Biochemist: A lone tryptophan sits among the strands, helices and loops of this site on a DcrB-related protein from a Thermoleophilia bacterium.

The target: MQKLRANDYEVNFLEGWRDASQVVLIGPERPVFTPNVQIHREPLPELELDAFFREQRSELAGLDGFRLLEHGDKLLGGQKALYHAYSWELPNQPGIRLRQLQYATSHAGTLFTITCSALEQDWEQVEAGFEMTLAGFAWV

The starting minibinder: MKKIFFSEKQKKRFAKFLLHQFLVAQKVFKNLDNLIDFIEYALKKLKKYGIEDEKLYKFLKRELREAKKKEKK

This is the structural model for those sequences.
């Protein structure tokens, strides 16, 4: 018997079942697009993590106006994680771009990805909140 | 015209990316017009890159219909 624990509940689940839960944290509402943080859990890819992330960037290039801003590695919860930041054009919104900062790391046999999203025009105003969220991230 | 070719694994990952963006888009776009535009965008991208995921396609088509129905009210 395995257990999934959240802030305000917990549930047991059967052996052979996997935890496919995801987290979405939604910031204060804004006129066009509200900033948010997504956390996903996935099976580990067969590729090494850096090759996997590089391949994902080639997929993201399928987004209109995709532009890689930065990539590298950094600590997340005291553990090495890869990151990349990029922007792309919102559909039918001339001059309005979505900016995303994505972290990826393997932990206890699972691929974790964290994606921070906001309009590029809002990024300076919301960046500190994303930084606080990431700085407070901890493995339990 | 830019030509991007996806392997079958890449098609699956890009489709998953679009789905994940849509699920959050429902909660974070203020205006239904922006949500409708995003759903149409996702459908166009699936077609453009030859992504044959009938469940995702049907799901997005249904969500597009529901969003347009809400807009008329």

What kind of evidence do we have?

Structural biologist: Every structure and binding effect here is computed, not measured. Mutated residues are always the binder's, and the partners they touch are the target's. Each round is compared with the template, the best design so far.

Biochemist: What about p.Arg13Gln+p.Lys16Gly+p.Lys45Val?

Structural biologist: Arg13 and Lys16, in the binder's first helix, form salt bridges, the former with Glu55 and Glu59, the latter with Glu42. Lys45, in the second, pairs with Asp64. This is a far poorer predicted binder, with no reliable placement. Removing three positive charges from an acidic site may cost too much.

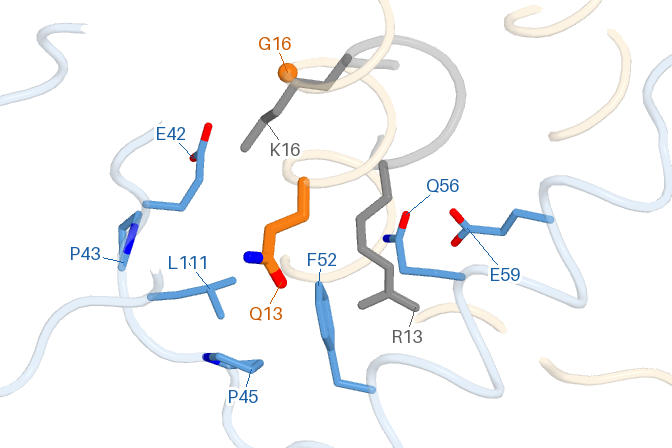
p.Arg13Gln and p.Lys16Gly near target Glu42, Phe52 and Glu59, with old side chains gray, new ones orange and target residues blue. These views use one predicted model apiece and draw its polar contacts as dashes; the text counts only contacts that most of the models share.

Biochemist: And p.Leu18Met+p.Val28Leu+p.Asp37Glu?

Structural biologist: Leu18 grazes Leu63, Val28 nestles against Ile26, Phe33, Thr34 and Asn36, and Asp37 hydrogen-bonds to Asn92. The set is expected to reduce affinity sharply. No dependable pose emerges, though leucine might crowd the spot where valine fits.

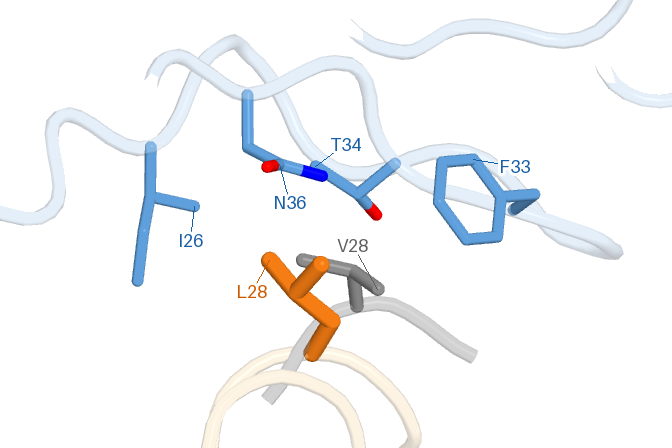
p.Val28Leu beside target Ile26, Phe33, Thr34 and Asn36.

Biochemist: How does p.Ile4Leu+p.Phe17Leu+p.Tyr49Val fare?

Structural biologist: Ile4 rests on Ala61, Phe17 covers Leu60 and Leu63, and Tyr49 hydrogen-bonds to the Gly62 backbone. It is a much poorer predicted binder. Leu17 reaches only Leu60, while positions 4 and 49 lose steady contact, suggesting a looser grip on that target helix.

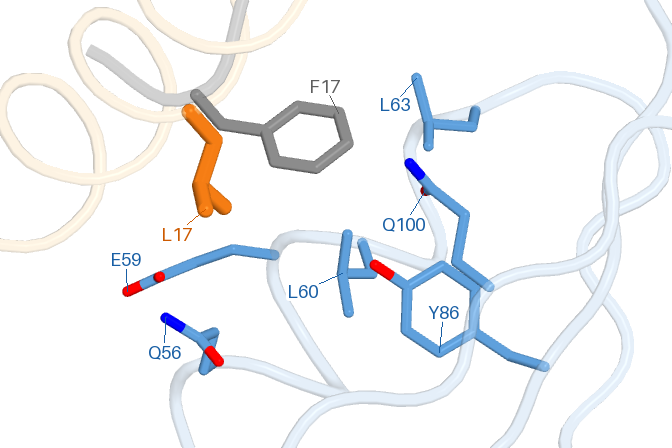
p.Phe17Leu with target Leu60, Leu63 and Tyr86.

Biochemist: What happens with p.Phe6Leu+p.Val24Gly+p.Tyr49Gln?

Structural biologist: Phe6 lies against Glu59, Tyr49 against Gly62, and binder Val24 against target Val24, Asn36 and Gln38. These mutations are expected to reduce affinity greatly, and the pose is uncertain. Glycine offers no side chain for packing and tends to destabilize helices, which could contribute.

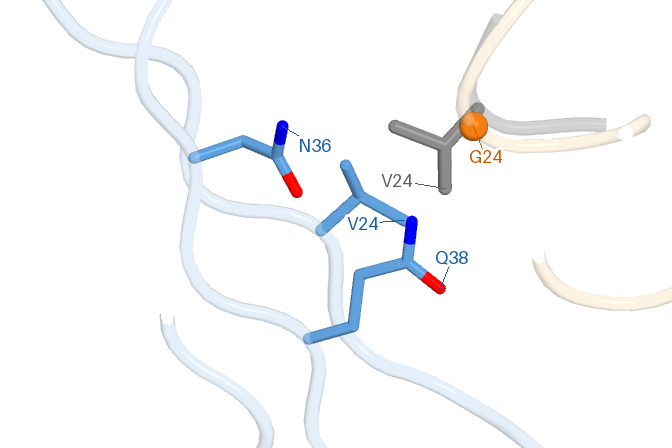
Binder p.Val24Gly opposite target Val24, Asn36 and Gln38.

Biochemist: Take p.Arg13Asn+p.Leu18Glu+p.Lys45Leu.

Structural biologist: Arg13 and Lys45 have their acidic partners, and Leu18 just reaches Leu63. The result is a far poorer predicted binder that cannot be placed with confidence. Glu18 may put charge where a nonpolar side chain is needed.

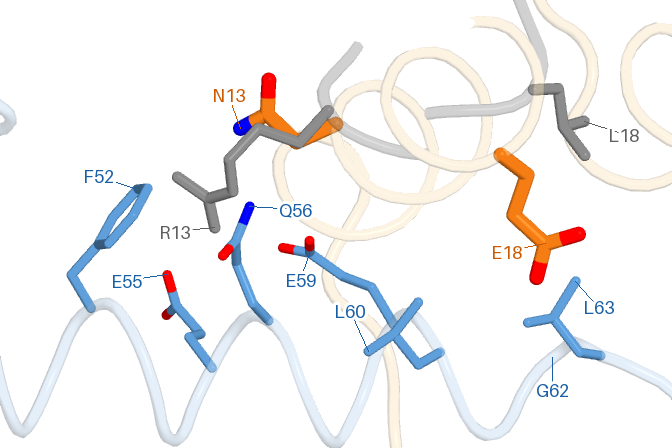
p.Arg13Asn and p.Leu18Glu near target Glu55, Glu59 and Leu63, with the variant laid onto the earlier pose.

Biochemist: And p.Arg13Ser+p.Val24Ile+p.Tyr41Ala?

Structural biologist: Besides the Arg13 bridges and binder Val24's packing, this involves Tyr41, which leans on Asp64, Pro91 and that tryptophan, Trp88. The trio is expected to reduce affinity steeply. Ser13 hydrogen-bonds to Gln56 and Glu59, but Ile24 misses Asn36 and Ala41 keeps only Pro91. Losing the broad aromatic surface is a plausible cause.

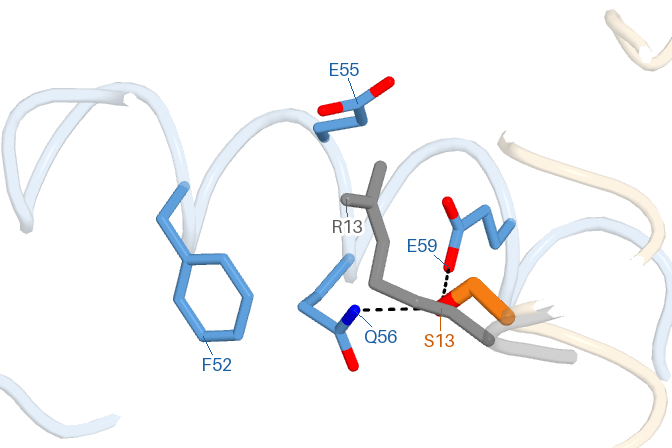
p.Arg13Ser among target Phe52, Glu55, Gln56 and Glu59.

Biochemist: What of p.Phe29Val+p.Asp37Ser+p.Lys45Glu?

Structural biologist: Phe29, in a binder loop, meets Phe33 and Leu90, while Asp37 holds Asn92 and Lys45 holds Asp64. This too is a much poorer predicted binder, lacking a trustworthy pose. Valine may underfill the hydrophobic patch, and Glu45 could repel Asp64.

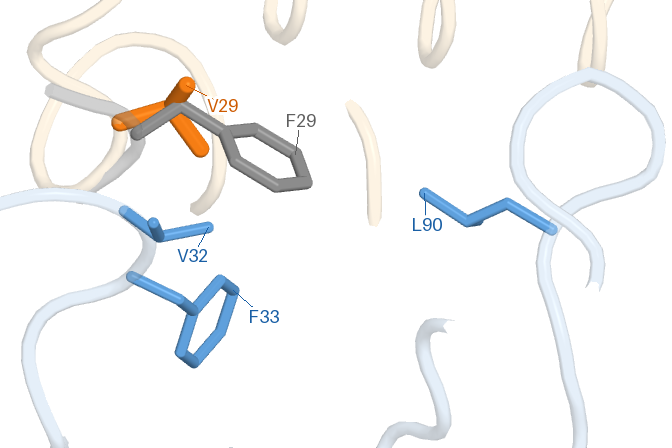
p.Phe29Val near target Val32, Phe33 and Leu90.

Biochemist: Consider p.Phe6Tyr+p.Lys9Ile+p.Phe29Trp.

Structural biologist: Phe6 touches Glu59, Lys9 pairs with Glu46, and Phe29 sits on Phe33 and Leu90. Predicted affinity stays about level. Trp29 additionally reaches Val32, Ile96 and Leu98, and Tyr6 hydrogen-bonds to the Glu59 backbone, but Ile9 loses the salt bridge. Gains and losses may cancel, and the template stays.

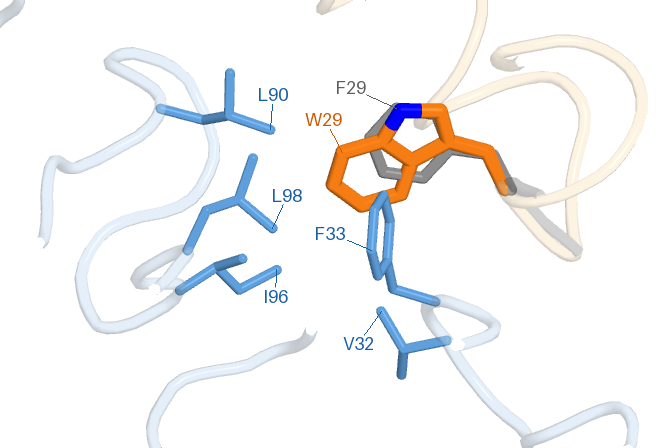
p.Phe29Trp with target Val32, Phe33, Leu90, Ile96 and Leu98.

Biochemist: How about p.Phe17Trp+p.Lys44Arg+p.Lys45Leu?

Structural biologist: Phe17 covers Leu60 and Leu63, Lys44 has no steady partner, and Lys45 bonds to Asp64 and the Gly62 backbone. This is a comparable predicted binder, so it is not carried forward. Trp17 adds Trp88 and a hydrogen bond to Tyr86, Arg44 brushes Pro91, and Leu45 contacts Leu63. Packing may compensate for the lost salt bridge.

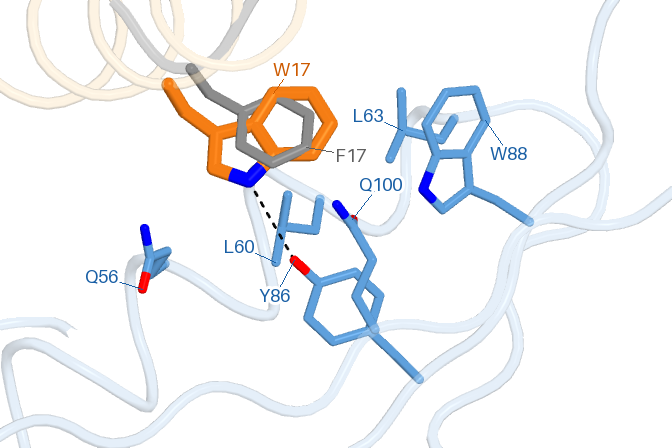
p.Phe17Trp among target Leu60, Leu63, Tyr86 and Trp88.

Biochemist: And p.Phe6Leu+p.Phe17Tyr+p.Lys45Phe?

Structural biologist: The originals contact Glu59, the two leucines and Asp64, respectively. Together the mutations are expected to reduce affinity severely, leaving no credible pose. A hydroxyl at 17 might sit badly among leucines, but either companion could be responsible.

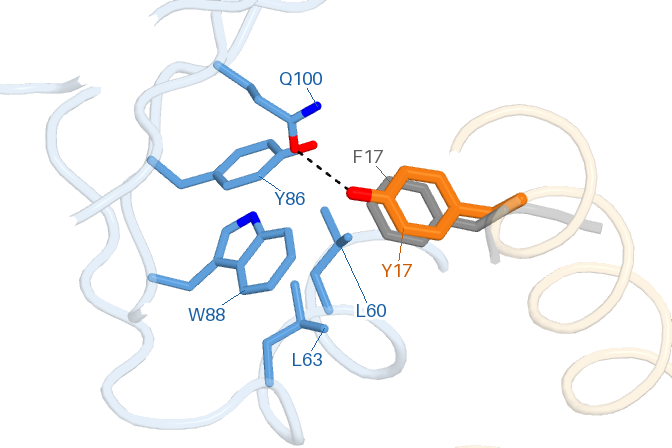
p.Phe17Tyr near target Leu60, Leu63 and Trp88.

Biochemist: What does p.His20Arg+p.Asn34Asp+p.Phe59Gln do?

Structural biologist: His20 hydrogen-bonds to Gln38 and His40, Asn34 to Gln93, and binder Phe59, in the third helix, has no stable contact. Affinity is expected to change little, so the template stands. Arg20 trades the His40 hydrogen bond for a Glu42 salt bridge, perhaps an even exchange. Asp34 keeps Gln93, and Gln59 stays clear.

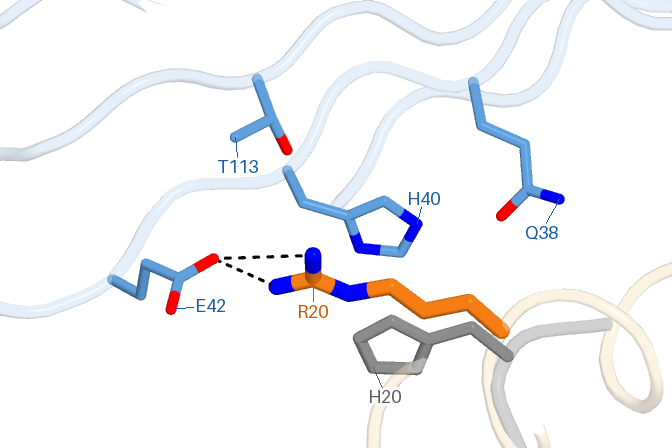
p.His20Arg with target Gln38, His40 and Glu42.

Biochemist: Now p.Phe14Leu+p.Asp37Glu+p.Lys45Asn.

Structural biologist: Phe14 spans Glu59, Gly62 and Leu63, Asp37 engages Asn92, and Lys45 reaches Asp64. Out comes a far poorer predicted binder, its position unresolved. Shrinking both 14 and 45 may weaken the hold around Gly62.

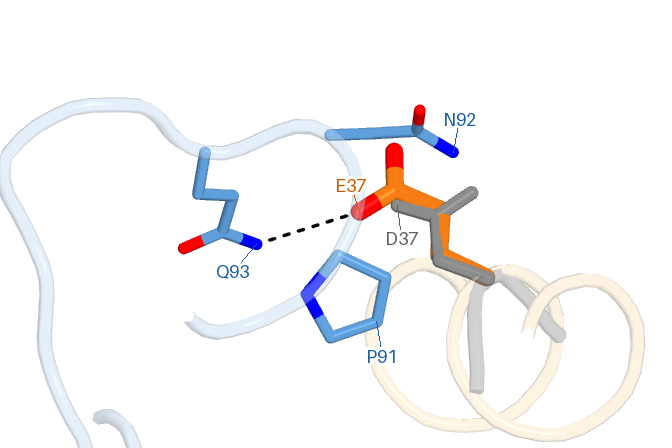
p.Asp37Glu beside target Pro91, Asn92 and Gln93.

Biochemist: What about p.Lys9Arg+p.Arg13Asn+p.Val28Ala?

Structural biologist: Lys9 pairs with Glu46, Arg13 with Glu55 and Glu59, and Val28 lies against the strand around Thr34. This combination is expected to enhance affinity and becomes the template. Arg9 takes over Glu55 and rests on Leu47, while Asn13 only skims Phe52 and Glu59, so arginine at 13 is not essential. Ala28 adds a backbone hydrogen bond to Thr34, perhaps because its smallness allows a closer approach.

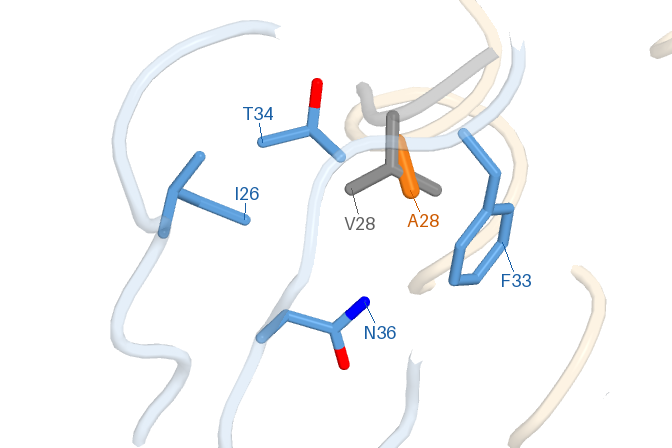
p.Val28Ala beside target Ile26, Phe33, Thr34 and Asn36.

Biochemist: From there, p.Gln10Asn+p.Asn13Tyr+p.Asp37Arg?

Structural biologist: Gln10 lies along Glu55 and Glu59, Asn13 makes glancing contacts, and Asp37 bonds to Asn92. That makes a much poorer predicted binder, in a shifted pose. Asn10 bonds to Glu55 and Gln56, Tyr13 grazes Glu42, and Arg37 touches Asn92 without the hydrogen bond. Binder Ile4, Phe6 and Arg9 lose packing, possibly displaced by the bulky tyrosine.

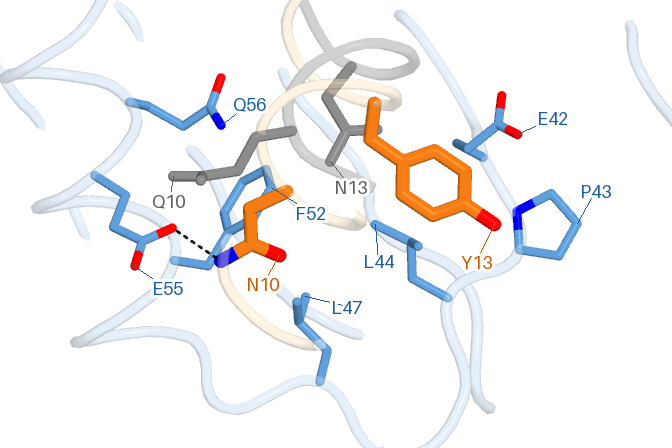
p.Gln10Asn and p.Asn13Tyr near target Glu42, Glu55 and Gln56, with the old binder laid onto the new pose.

Biochemist: And p.Phe6Asn+p.His20Asn+p.Lys30Phe?

Structural biologist: Phe6 contacts Glu59, His20 meets Gln38 and His40, and Lys30 forms a salt bridge with Glu29. These are expected to reduce affinity. Asn6 disengages, Asn20 retains only His40, and Phe30 keeps the loop packing and backbone bond to Val32 but not the bridge. The losses probably add up.

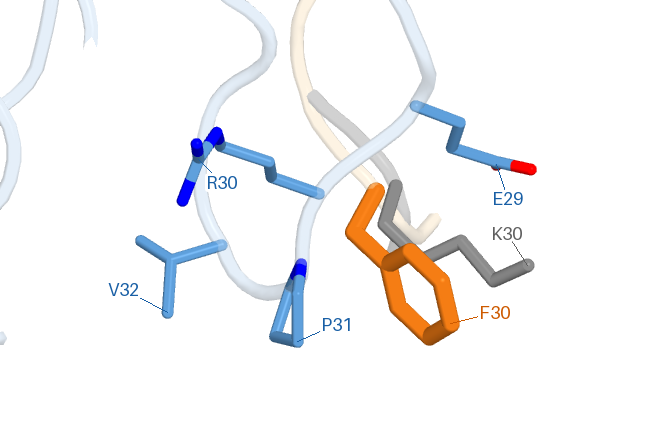
p.Lys30Phe against target Glu29, Pro31 and Val32.

Biochemist: How does p.Met1Gly+p.Leu23Glu+p.Lys27Tyr compare?

Structural biologist: Met1 has no lasting contact, Leu23 hardly reaches Gln22, and Lys27 lies on Ile26. It is a better predicted binder and the new template. Glu23 hydrogen-bonds to Gln22, Gln38 and His40, Tyr27 stays on Ile26, and Gly1 remains free. A carboxylate suits those polar donors and may explain the gain, although Ala28's extra bond disappears.

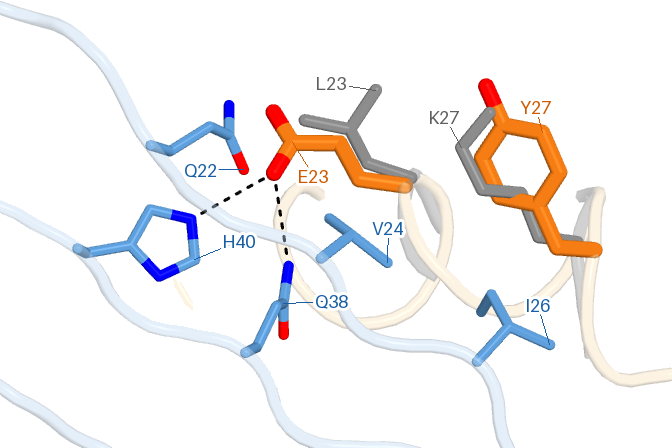
p.Leu23Glu and p.Lys27Tyr with target Gln22, Ile26, Gln38 and His40.

Biochemist: What about p.Ile4Val+p.Lys30Ser+p.Asn34Gly?

Structural biologist: Ile4 touches Ala61, Lys30 bonds to Glu29 and the Val32 backbone, and Asn34 now just brushes Val32 and Ile96. Predicted affinity is roughly unchanged, and the template is kept. Val4 adds Gly62, Gly34 loses contact, and Ser30 gives up Glu29 for another hydrogen bond to Val32. The bond between the backbones survives and may matter more than the charge.

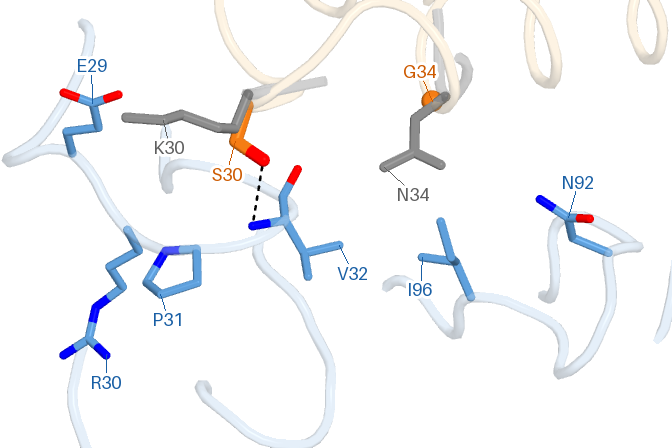
p.Lys30Ser and p.Asn34Gly near target Glu29, Val32 and Ile96.

Biochemist: Which design comes out ahead?

Structural biologist: The one carrying p.Met1Gly+p.Lys9Arg+p.Arg13Asn+p.Leu23Glu+p.Lys27Tyr+p.Val28Ala, a better predicted binder than the start, with a confidently modelled interface.

Its sequence: GKKIFFSERQKKNFAKFLLHQFEVAQYAFKNLDNLIDFIEYALKKLKKYGIEDEKLYKFLKRELREAKKKEKK

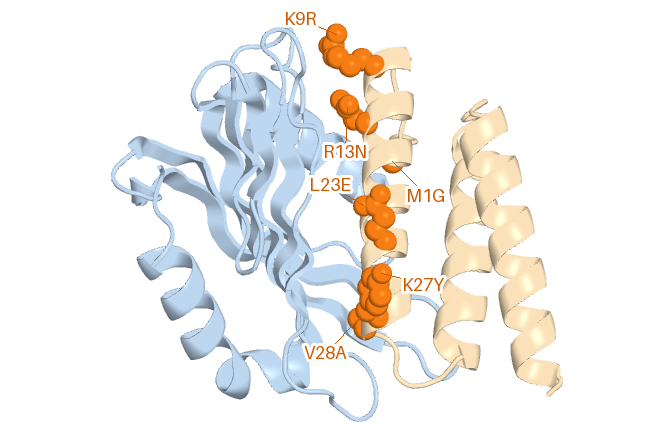
The final complex, with the target pale blue, the binder pale orange and side chains differing from the start as orange spheres.

Biochemist: So what does this target want?

Structural biologist: Mutations always come in threes, so individual preferences are inferences. The predictions favor aromatics at binder positions 14 and 17 over target Leu60 and Leu63, at 29 on Phe33 and Leu90, at 41 on Trp88, and at 49 by Gly62. They favor arginine at 9 facing Glu55, lysine at 16 facing Glu42, and glutamate at 23 among Gln22, Gln38 and His40. Along the target's strands, they favor valine at 24 and a small residue at 28, with backbone bonds from 28 and 30 to Thr34 and Val32. Tryptophan appears tolerated at 17 and 29. Avoid shrinking the aromatics, placing an acid at 18 or 45, or replacing Asp37, since every such variant is a poorer predicted binder.